# Changing a nanobody against an Archaeoglobus DUF47 protein, step by step

The target is a DUF47 family protein from Archaeoglobus sp.

Target sequence: MKANERLADAFSLLDLSERLLDEIETAPLGELPRIISLLKKNVRDAKALINDAEAELDNVVKESARREVEDLVIYDEWAGRNEELLKEISKINKSL

Starting nanobody, numbered sequentially along the chain: EVQLVESGGGLVQAGGSLRLSCVASGITISYRPMAWYRQPPGNERDWVATILPYTTQYADSVKGRFTVSRDNAKNTLYLQMNSLEPEDTATYYCWDYDNRIWGQGTLVTVSS

All structures and outcomes here are computed predictions, not laboratory measurements.

## Step 1: Y54E, Y58M and R100K

With Y54E, Y58M and R100K, predicted binding is much weaker than for the starting design, which remains the parent. The binder's Tyr54, in CDR2, lies against target Glu5, Ala8 and Asp9, whereas its Tyr58 and Arg100 only graze the target. The variant has no reliable placement. A glutamate beside two acidic target residues is plausibly repelled, although its effect cannot be separated from the other replacements.

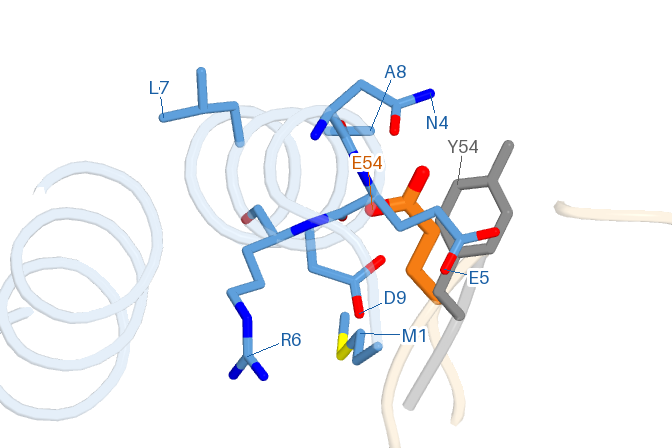
Y54E overlaid on the parent's pose, with the old side chain gray, the new one orange and target residues, including Glu5, Ala8 and Asp9, blue. Throughout, dashed lines are the polar contacts of just the one model drawn; a bond that most other predictions lack is treated as absent in the text.

## Step 2: S30G

The CDR1 replacement S30G has a negative predicted effect and is dropped. Neither serine nor glycine makes a steady contact with the target, so the contacts do not explain the result. Glycine may make the loop more flexible.

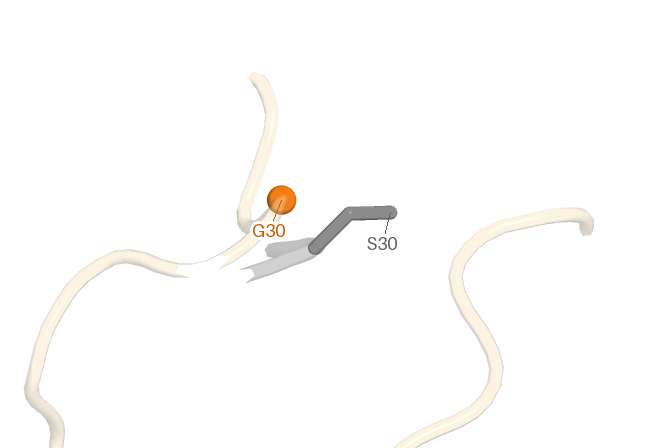
S30G, with no target residue close enough to be drawn.

## Step 3: R100L

R100L, in CDR3, comes out far behind in the prediction and is discarded. The binder's Arg100 only brushes target Glu23, yet with leucine the nanobody cannot be placed with confidence. So faint a contact hardly explains the loss, but this position may prefer a polar side chain.

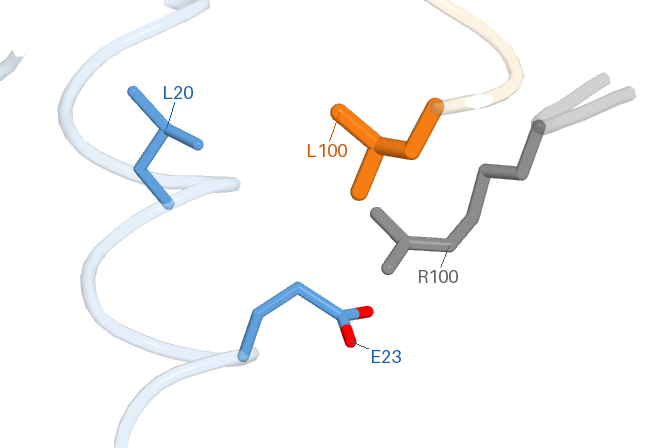
R100L with target Leu20 and Glu23.

## Step 4: L52R, Y54F and Y97F

The variant combining L52R, Y54F and Y97F is expected to be a much weaker binder, so the parent stays. In the parent, Leu52 rests against target Asp9 and Leu13, Tyr54 against target Glu5, Ala8 and Asp9, and Tyr97 against target Leu16. No dependable complex emerges for the variant. Each tyrosine loses only a hydroxyl, which makes the long, charged arginine the likeliest cause, though it is not tested alone.

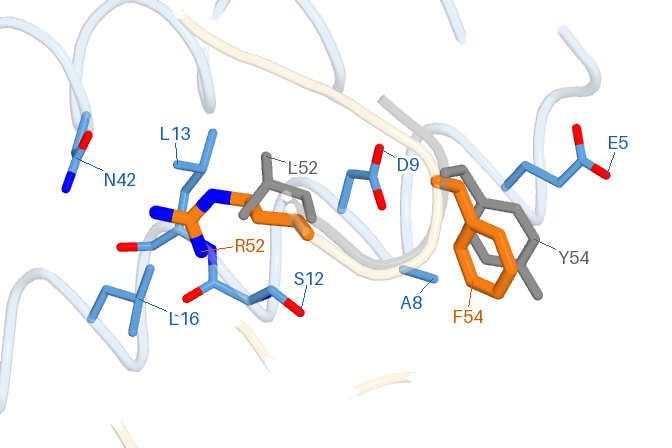
Y54F and L52R overlaid on the parent's pose, near target Glu5, Asp9 and Leu13.

## Step 5: L52H, T55K and Q57W

With L52H, T55K and Q57W, the modelled interface deteriorates sharply, and none is kept. All three disturb contacting CDR2 residues. Besides the packing of Leu52, the binder's Thr55 makes a backbone hydrogen bond to target Asp9, and its Gln57 hydrogen-bonds to target Asn42 and Asp45. The variant's position is uncertain, perhaps because three bulkier side chains cannot fit this surface.

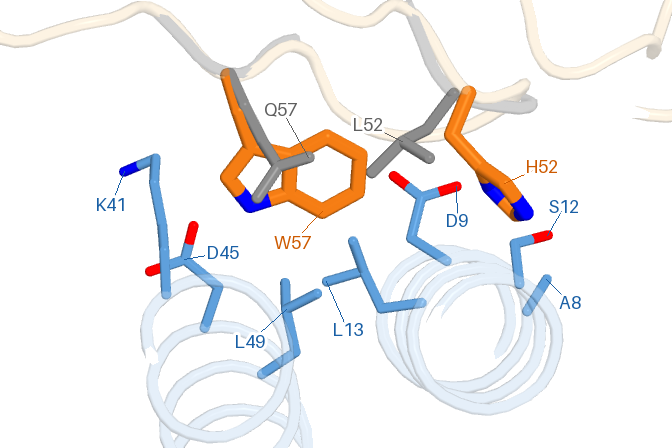
Q57W and L52H overlaid on the parent's pose, near target Asp9, Leu13, Lys41 and Asp45.

## Step 6: T55I, Q57N and Y97S

The predicted effect of T55I, Q57N and Y97S is strongly negative, leaving the parent in place. The variant finds no convincing binding mode, so only the old contacts offer clues. Asparagine may be too short to reach target Asn42 and Asp45, serine offers little to cover target Leu16, and isoleucine removes a hydroxyl near target Asp9. Any of these could contribute.

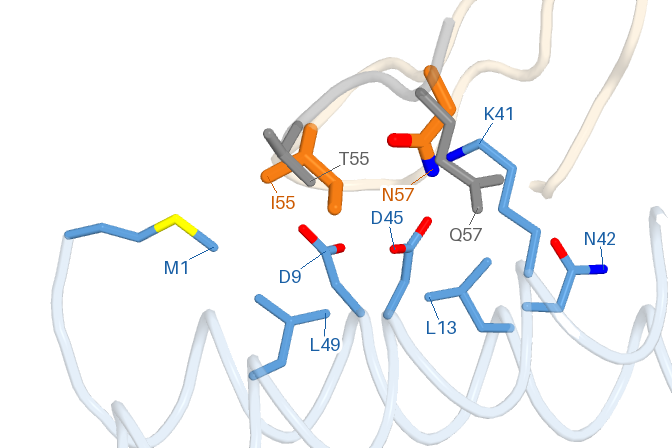
T55I and Q57N with target Asp9, Lys41, Asn42 and Asp45.

## Step 7: Y97K

With Y97K, predicted binding is stronger, and this variant becomes the parent. Lysine lies against target Leu16 as tyrosine did, a reminder that its long carbon chain can make nonpolar contacts. The binder's Trp95 now reaches the same leucine, while its Arg100 comes near the like-charged target Arg19. The added packing may outweigh that repulsion.

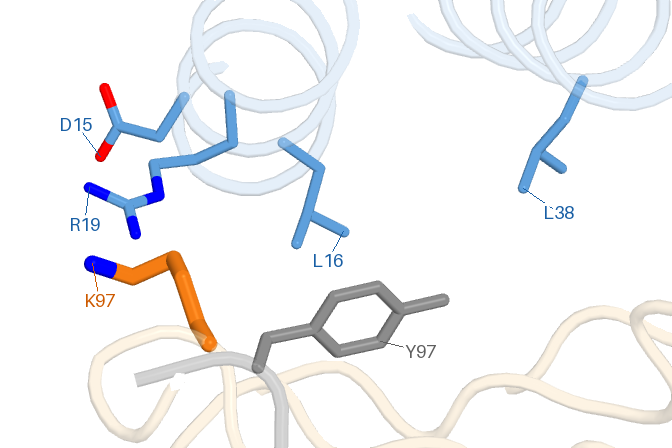
Y97K with target Asp15, Leu16, Arg19 and Leu38.

## Step 8: P33V, T55S and R100N

Together, P33V, T55S and R100N come out ahead in the prediction, and all are carried forward. The binder's Val33 keeps proline's contact with target Leu16 but not with Ser12. Its Ser55 gives up target Met1 while retaining the hydrogen bonding to Asp9. Its Asn100 hydrogen-bonds to target Arg19, where arginine brought like charges together, and its Gln57 gains contact with target Leu13. Relief of charge repulsion is an appealing explanation, but no replacement is isolated.

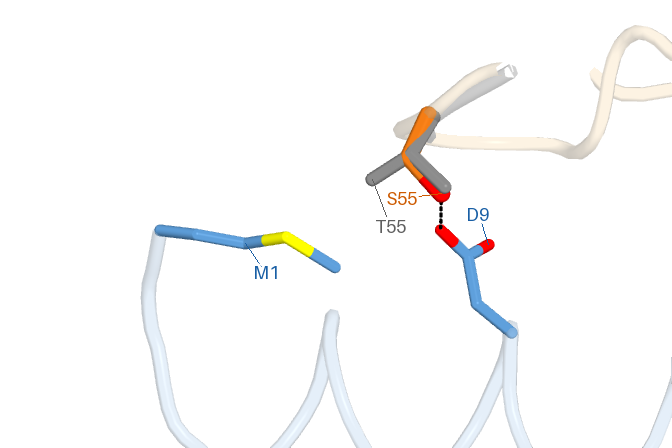
T55S with target Met1 and Asp9.

## Step 9: L52E

L52E makes predicted binding much weaker and is set aside. The parent's Leu52 sits against target Asp9 and Leu13, and with glutamate there is no trustworthy complex. The replacement probably sacrifices nonpolar packing while putting a negative charge beside the target's aspartate.

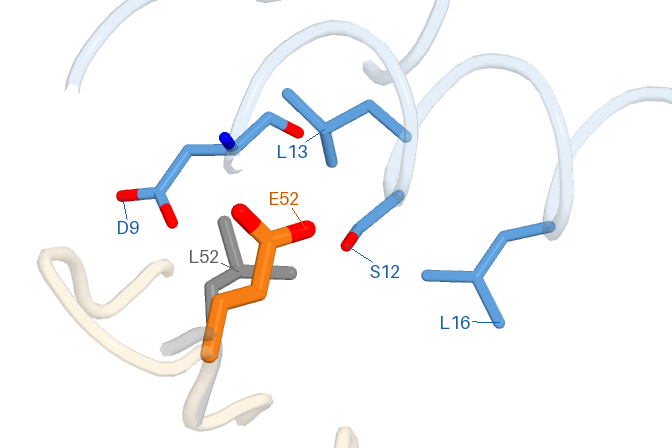
L52E overlaid on the parent's pose, with target Asp9, Ser12, Leu13 and Leu16.

## Step 10: L52N

The L52N variant is expected to be a far weaker binder, so leucine stays. Again the nanobody cannot be placed reliably. Asparagine is neutral and close to leucine in size, so charge alone cannot account for both results. The shared cause is more likely the loss of a hydrophobic partner for target Leu13.

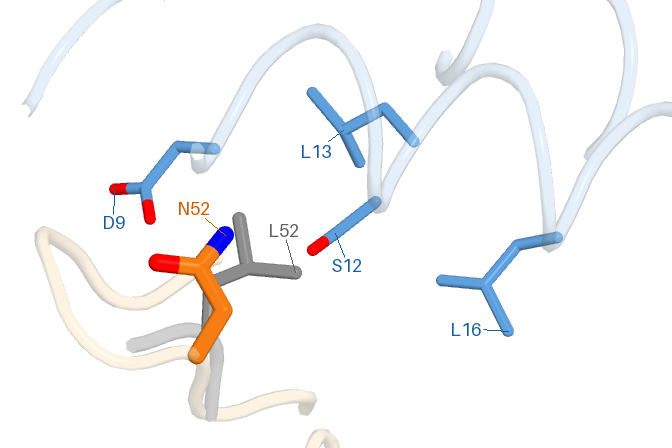
L52N overlaid on the parent's pose, with target Asp9, Ser12, Leu13 and Leu16.

## Step 11: Y31K, Y58N and K97F

With Y31K, Y58N and K97F, the modelled interface improves, giving a new parent. By now the binder's Lys97 forms a salt bridge with target Asp15 and touches Leu16 and Arg19. Phenylalanine loses the salt bridge but lies against all three and adds a backbone hydrogen bond to Arg19.

Binder position 31 has no steady contact before or after, and position 58 still only grazes target Lys41. The binder's Lys63 is no longer close to that like-charged lysine. The phenylalanine's fit is a plausible source of the gain, though the other replacements may share in it.

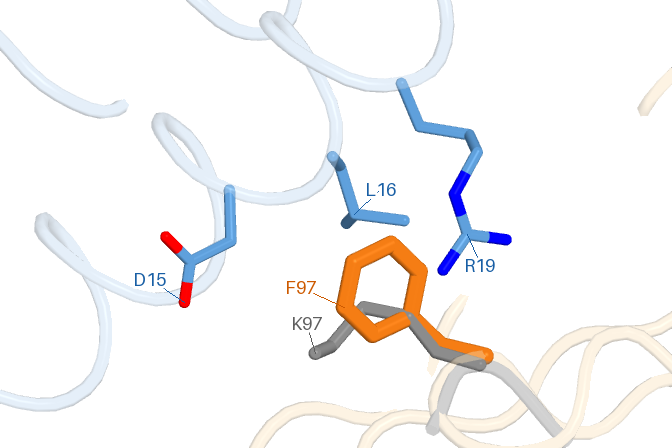
K97F with target Asp15, Leu16 and Arg19.

## Step 12: P53Q, S55T and F97D

P53Q, S55T and F97D come out behind in the prediction and are not kept. The binder's Gln53 gains a backbone hydrogen bond to target Asp9, while Thr55 loses serine's side-chain bond to it. Its Asp97 forms a salt bridge with target Arg19 but leaves Asp15. Elsewhere, framework contacts shift, with binder Arg45 pairing with target Glu31, and binder Tyr54 loses target Met1. The new salt bridges apparently do not repay the lost contacts.

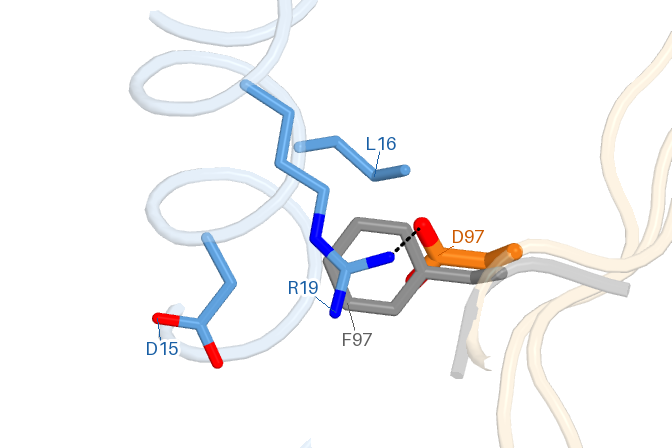
F97D with target Asp15, Leu16 and Arg19.

## Step 13: Y54H, F97L and N100W

For Y54H, F97L and N100W, the predicted effect is strongly negative, and the parent stands. The binder's His54 adds a hydrogen bond to target Asp9 but loses Met1 and Ala8, and its Leu97 holds only target Leu16. Its Trp100 reaches target Leu20, Ala27 and Ile35, while its Gln57 loses the bond to target Asn42. Shrinking two aromatic side chains may cost more than tryptophan adds, or tryptophan may itself shift the fit.

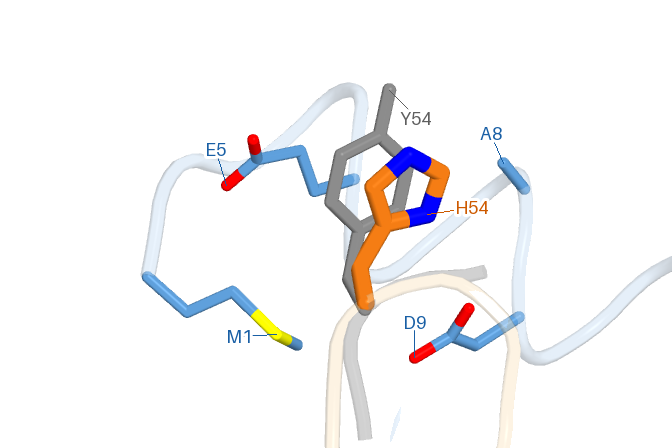
Y54H with target Met1, Glu5, Ala8 and Asp9.

## Step 14: P53K, S55H and N100Y

P53K, S55H and N100Y weaken predicted binding and are dropped. The new contacts look attractive: binder Lys53 makes a backbone hydrogen bond to target Asp9, binder His55 reaches target Arg6 and Leu49, and binder Tyr100 hydrogen-bonds to target Arg19. Against this, binder Glu44 loses its packing with target Arg34, as does binder Tyr54 with target Met1. The contacts do not clearly explain the outcome; proline may help hold CDR2 in shape.

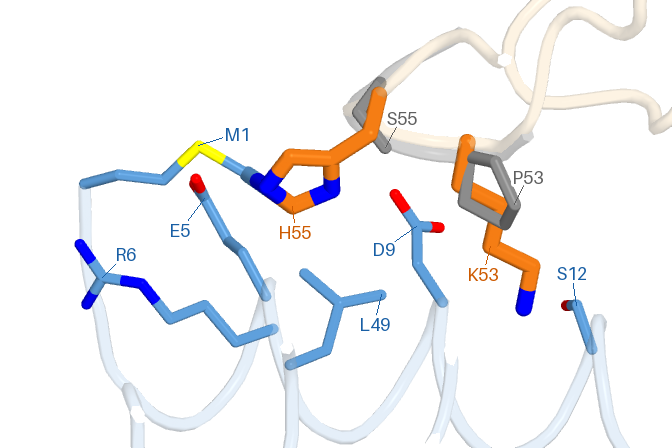
S55H and P53K with target Arg6, Asp9, Ser12 and Leu49.

## Step 15: N100M

With N100M, the modelled interface deteriorates greatly, so asparagine stays. In the current parent Asn100 only skims target Arg19, and methionine is just as tenuous against target Glu23. These contacts explain little, but the result echoes R100L and suggests that hydrophobic side chains suit this position poorly.

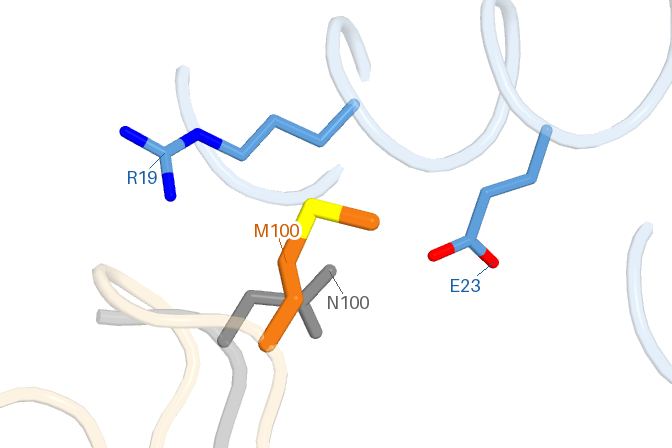
N100M with target Arg19 and Glu23.

## Step 16: L52I, P53N and F97Y

The combination of L52I, P53N and F97Y comes out far behind in the prediction and is not adopted. The binder's Ile52 keeps leucine's partners, its Asn53 makes a backbone hydrogen bond to target Asp9, and its Tyr97 trades packing against target Asp15 for a hydrogen bond to that residue's backbone. However, binder Glu44, Tyr54 and Gln57 lose packing against target Arg34, Ala8 and Leu13, respectively. The scattered losses suggest a shifted fit, with no single replacement shown to be responsible.

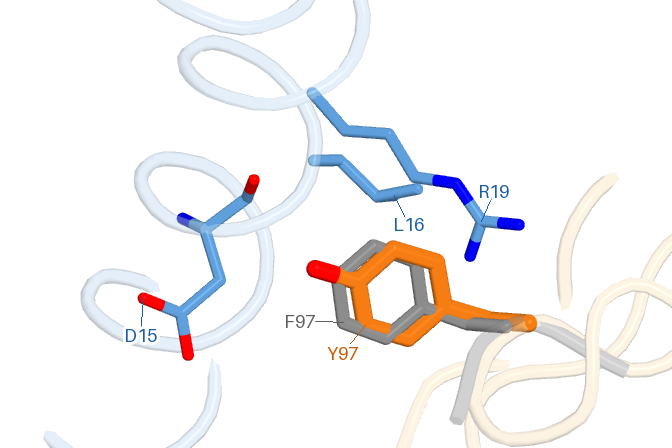
F97Y with target Asp15, Leu16 and Arg19.

## The resulting design

The best design is the parent from step 11, which is expected to be a much stronger binder than the starting nanobody. It differs from the start by Y31K, P33V, T55S, Y58N, Y97F and R100N.

Final sequence: EVQLVESGGGLVQAGGSLRLSCVASGITISKRVMAWYRQPPGNERDWVATILPYSTQNADSVKGRFTVSRDNAKNTLYLQMNSLEPEDTATYYCWDFDNNIWGQGTLVTVSS

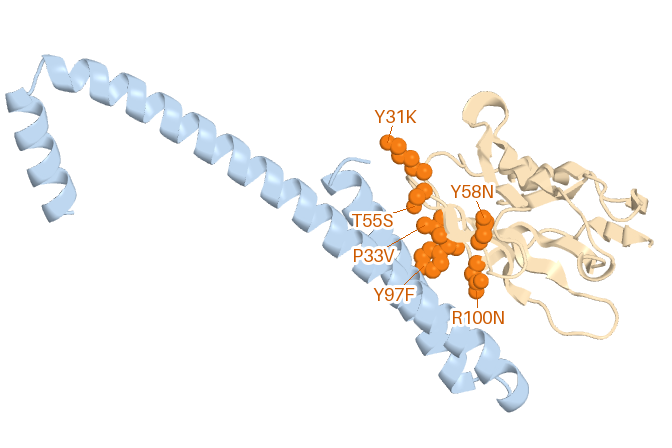
The final complex, with the target pale blue, the binder pale orange and the side chains that differ from the start as orange spheres.

## What this target wants from a binder

The predictions favor a binder that covers the nonpolar parts of the target's helices and hydrogen-bonds to their polar neighbors. In CDR2, this means hydrophobic Leu52 against target Leu13, aromatic Tyr54 across target Met1, Glu5, Ala8 and Asp9, and a small hydroxyl-bearing residue at 55 bonding to Asp9. The long amide of binder Gln57 reaches target Asn42 and Asp45.

Target Leu16 gathers the binder's Val33, Trp95 and Phe97. Position 97 appears to suit a side chain with a substantial nonpolar surface, such as phenylalanine or lysine. In the framework, Trp47 covers target Leu38 and Lys41, and Glu44 forms a salt bridge with target Arg34, though neither is varied here.

The predictions disfavor polar or charged residues at binder position 52, hydrophobic ones at 100 and glycine at 30. Every variant replacing the binder's Pro53, Tyr54 or Gln57 also falls behind, although always with other replacements present. Extra hydrogen bonds or salt bridges bring no predicted gain in the variants that give up packing by Tyr54.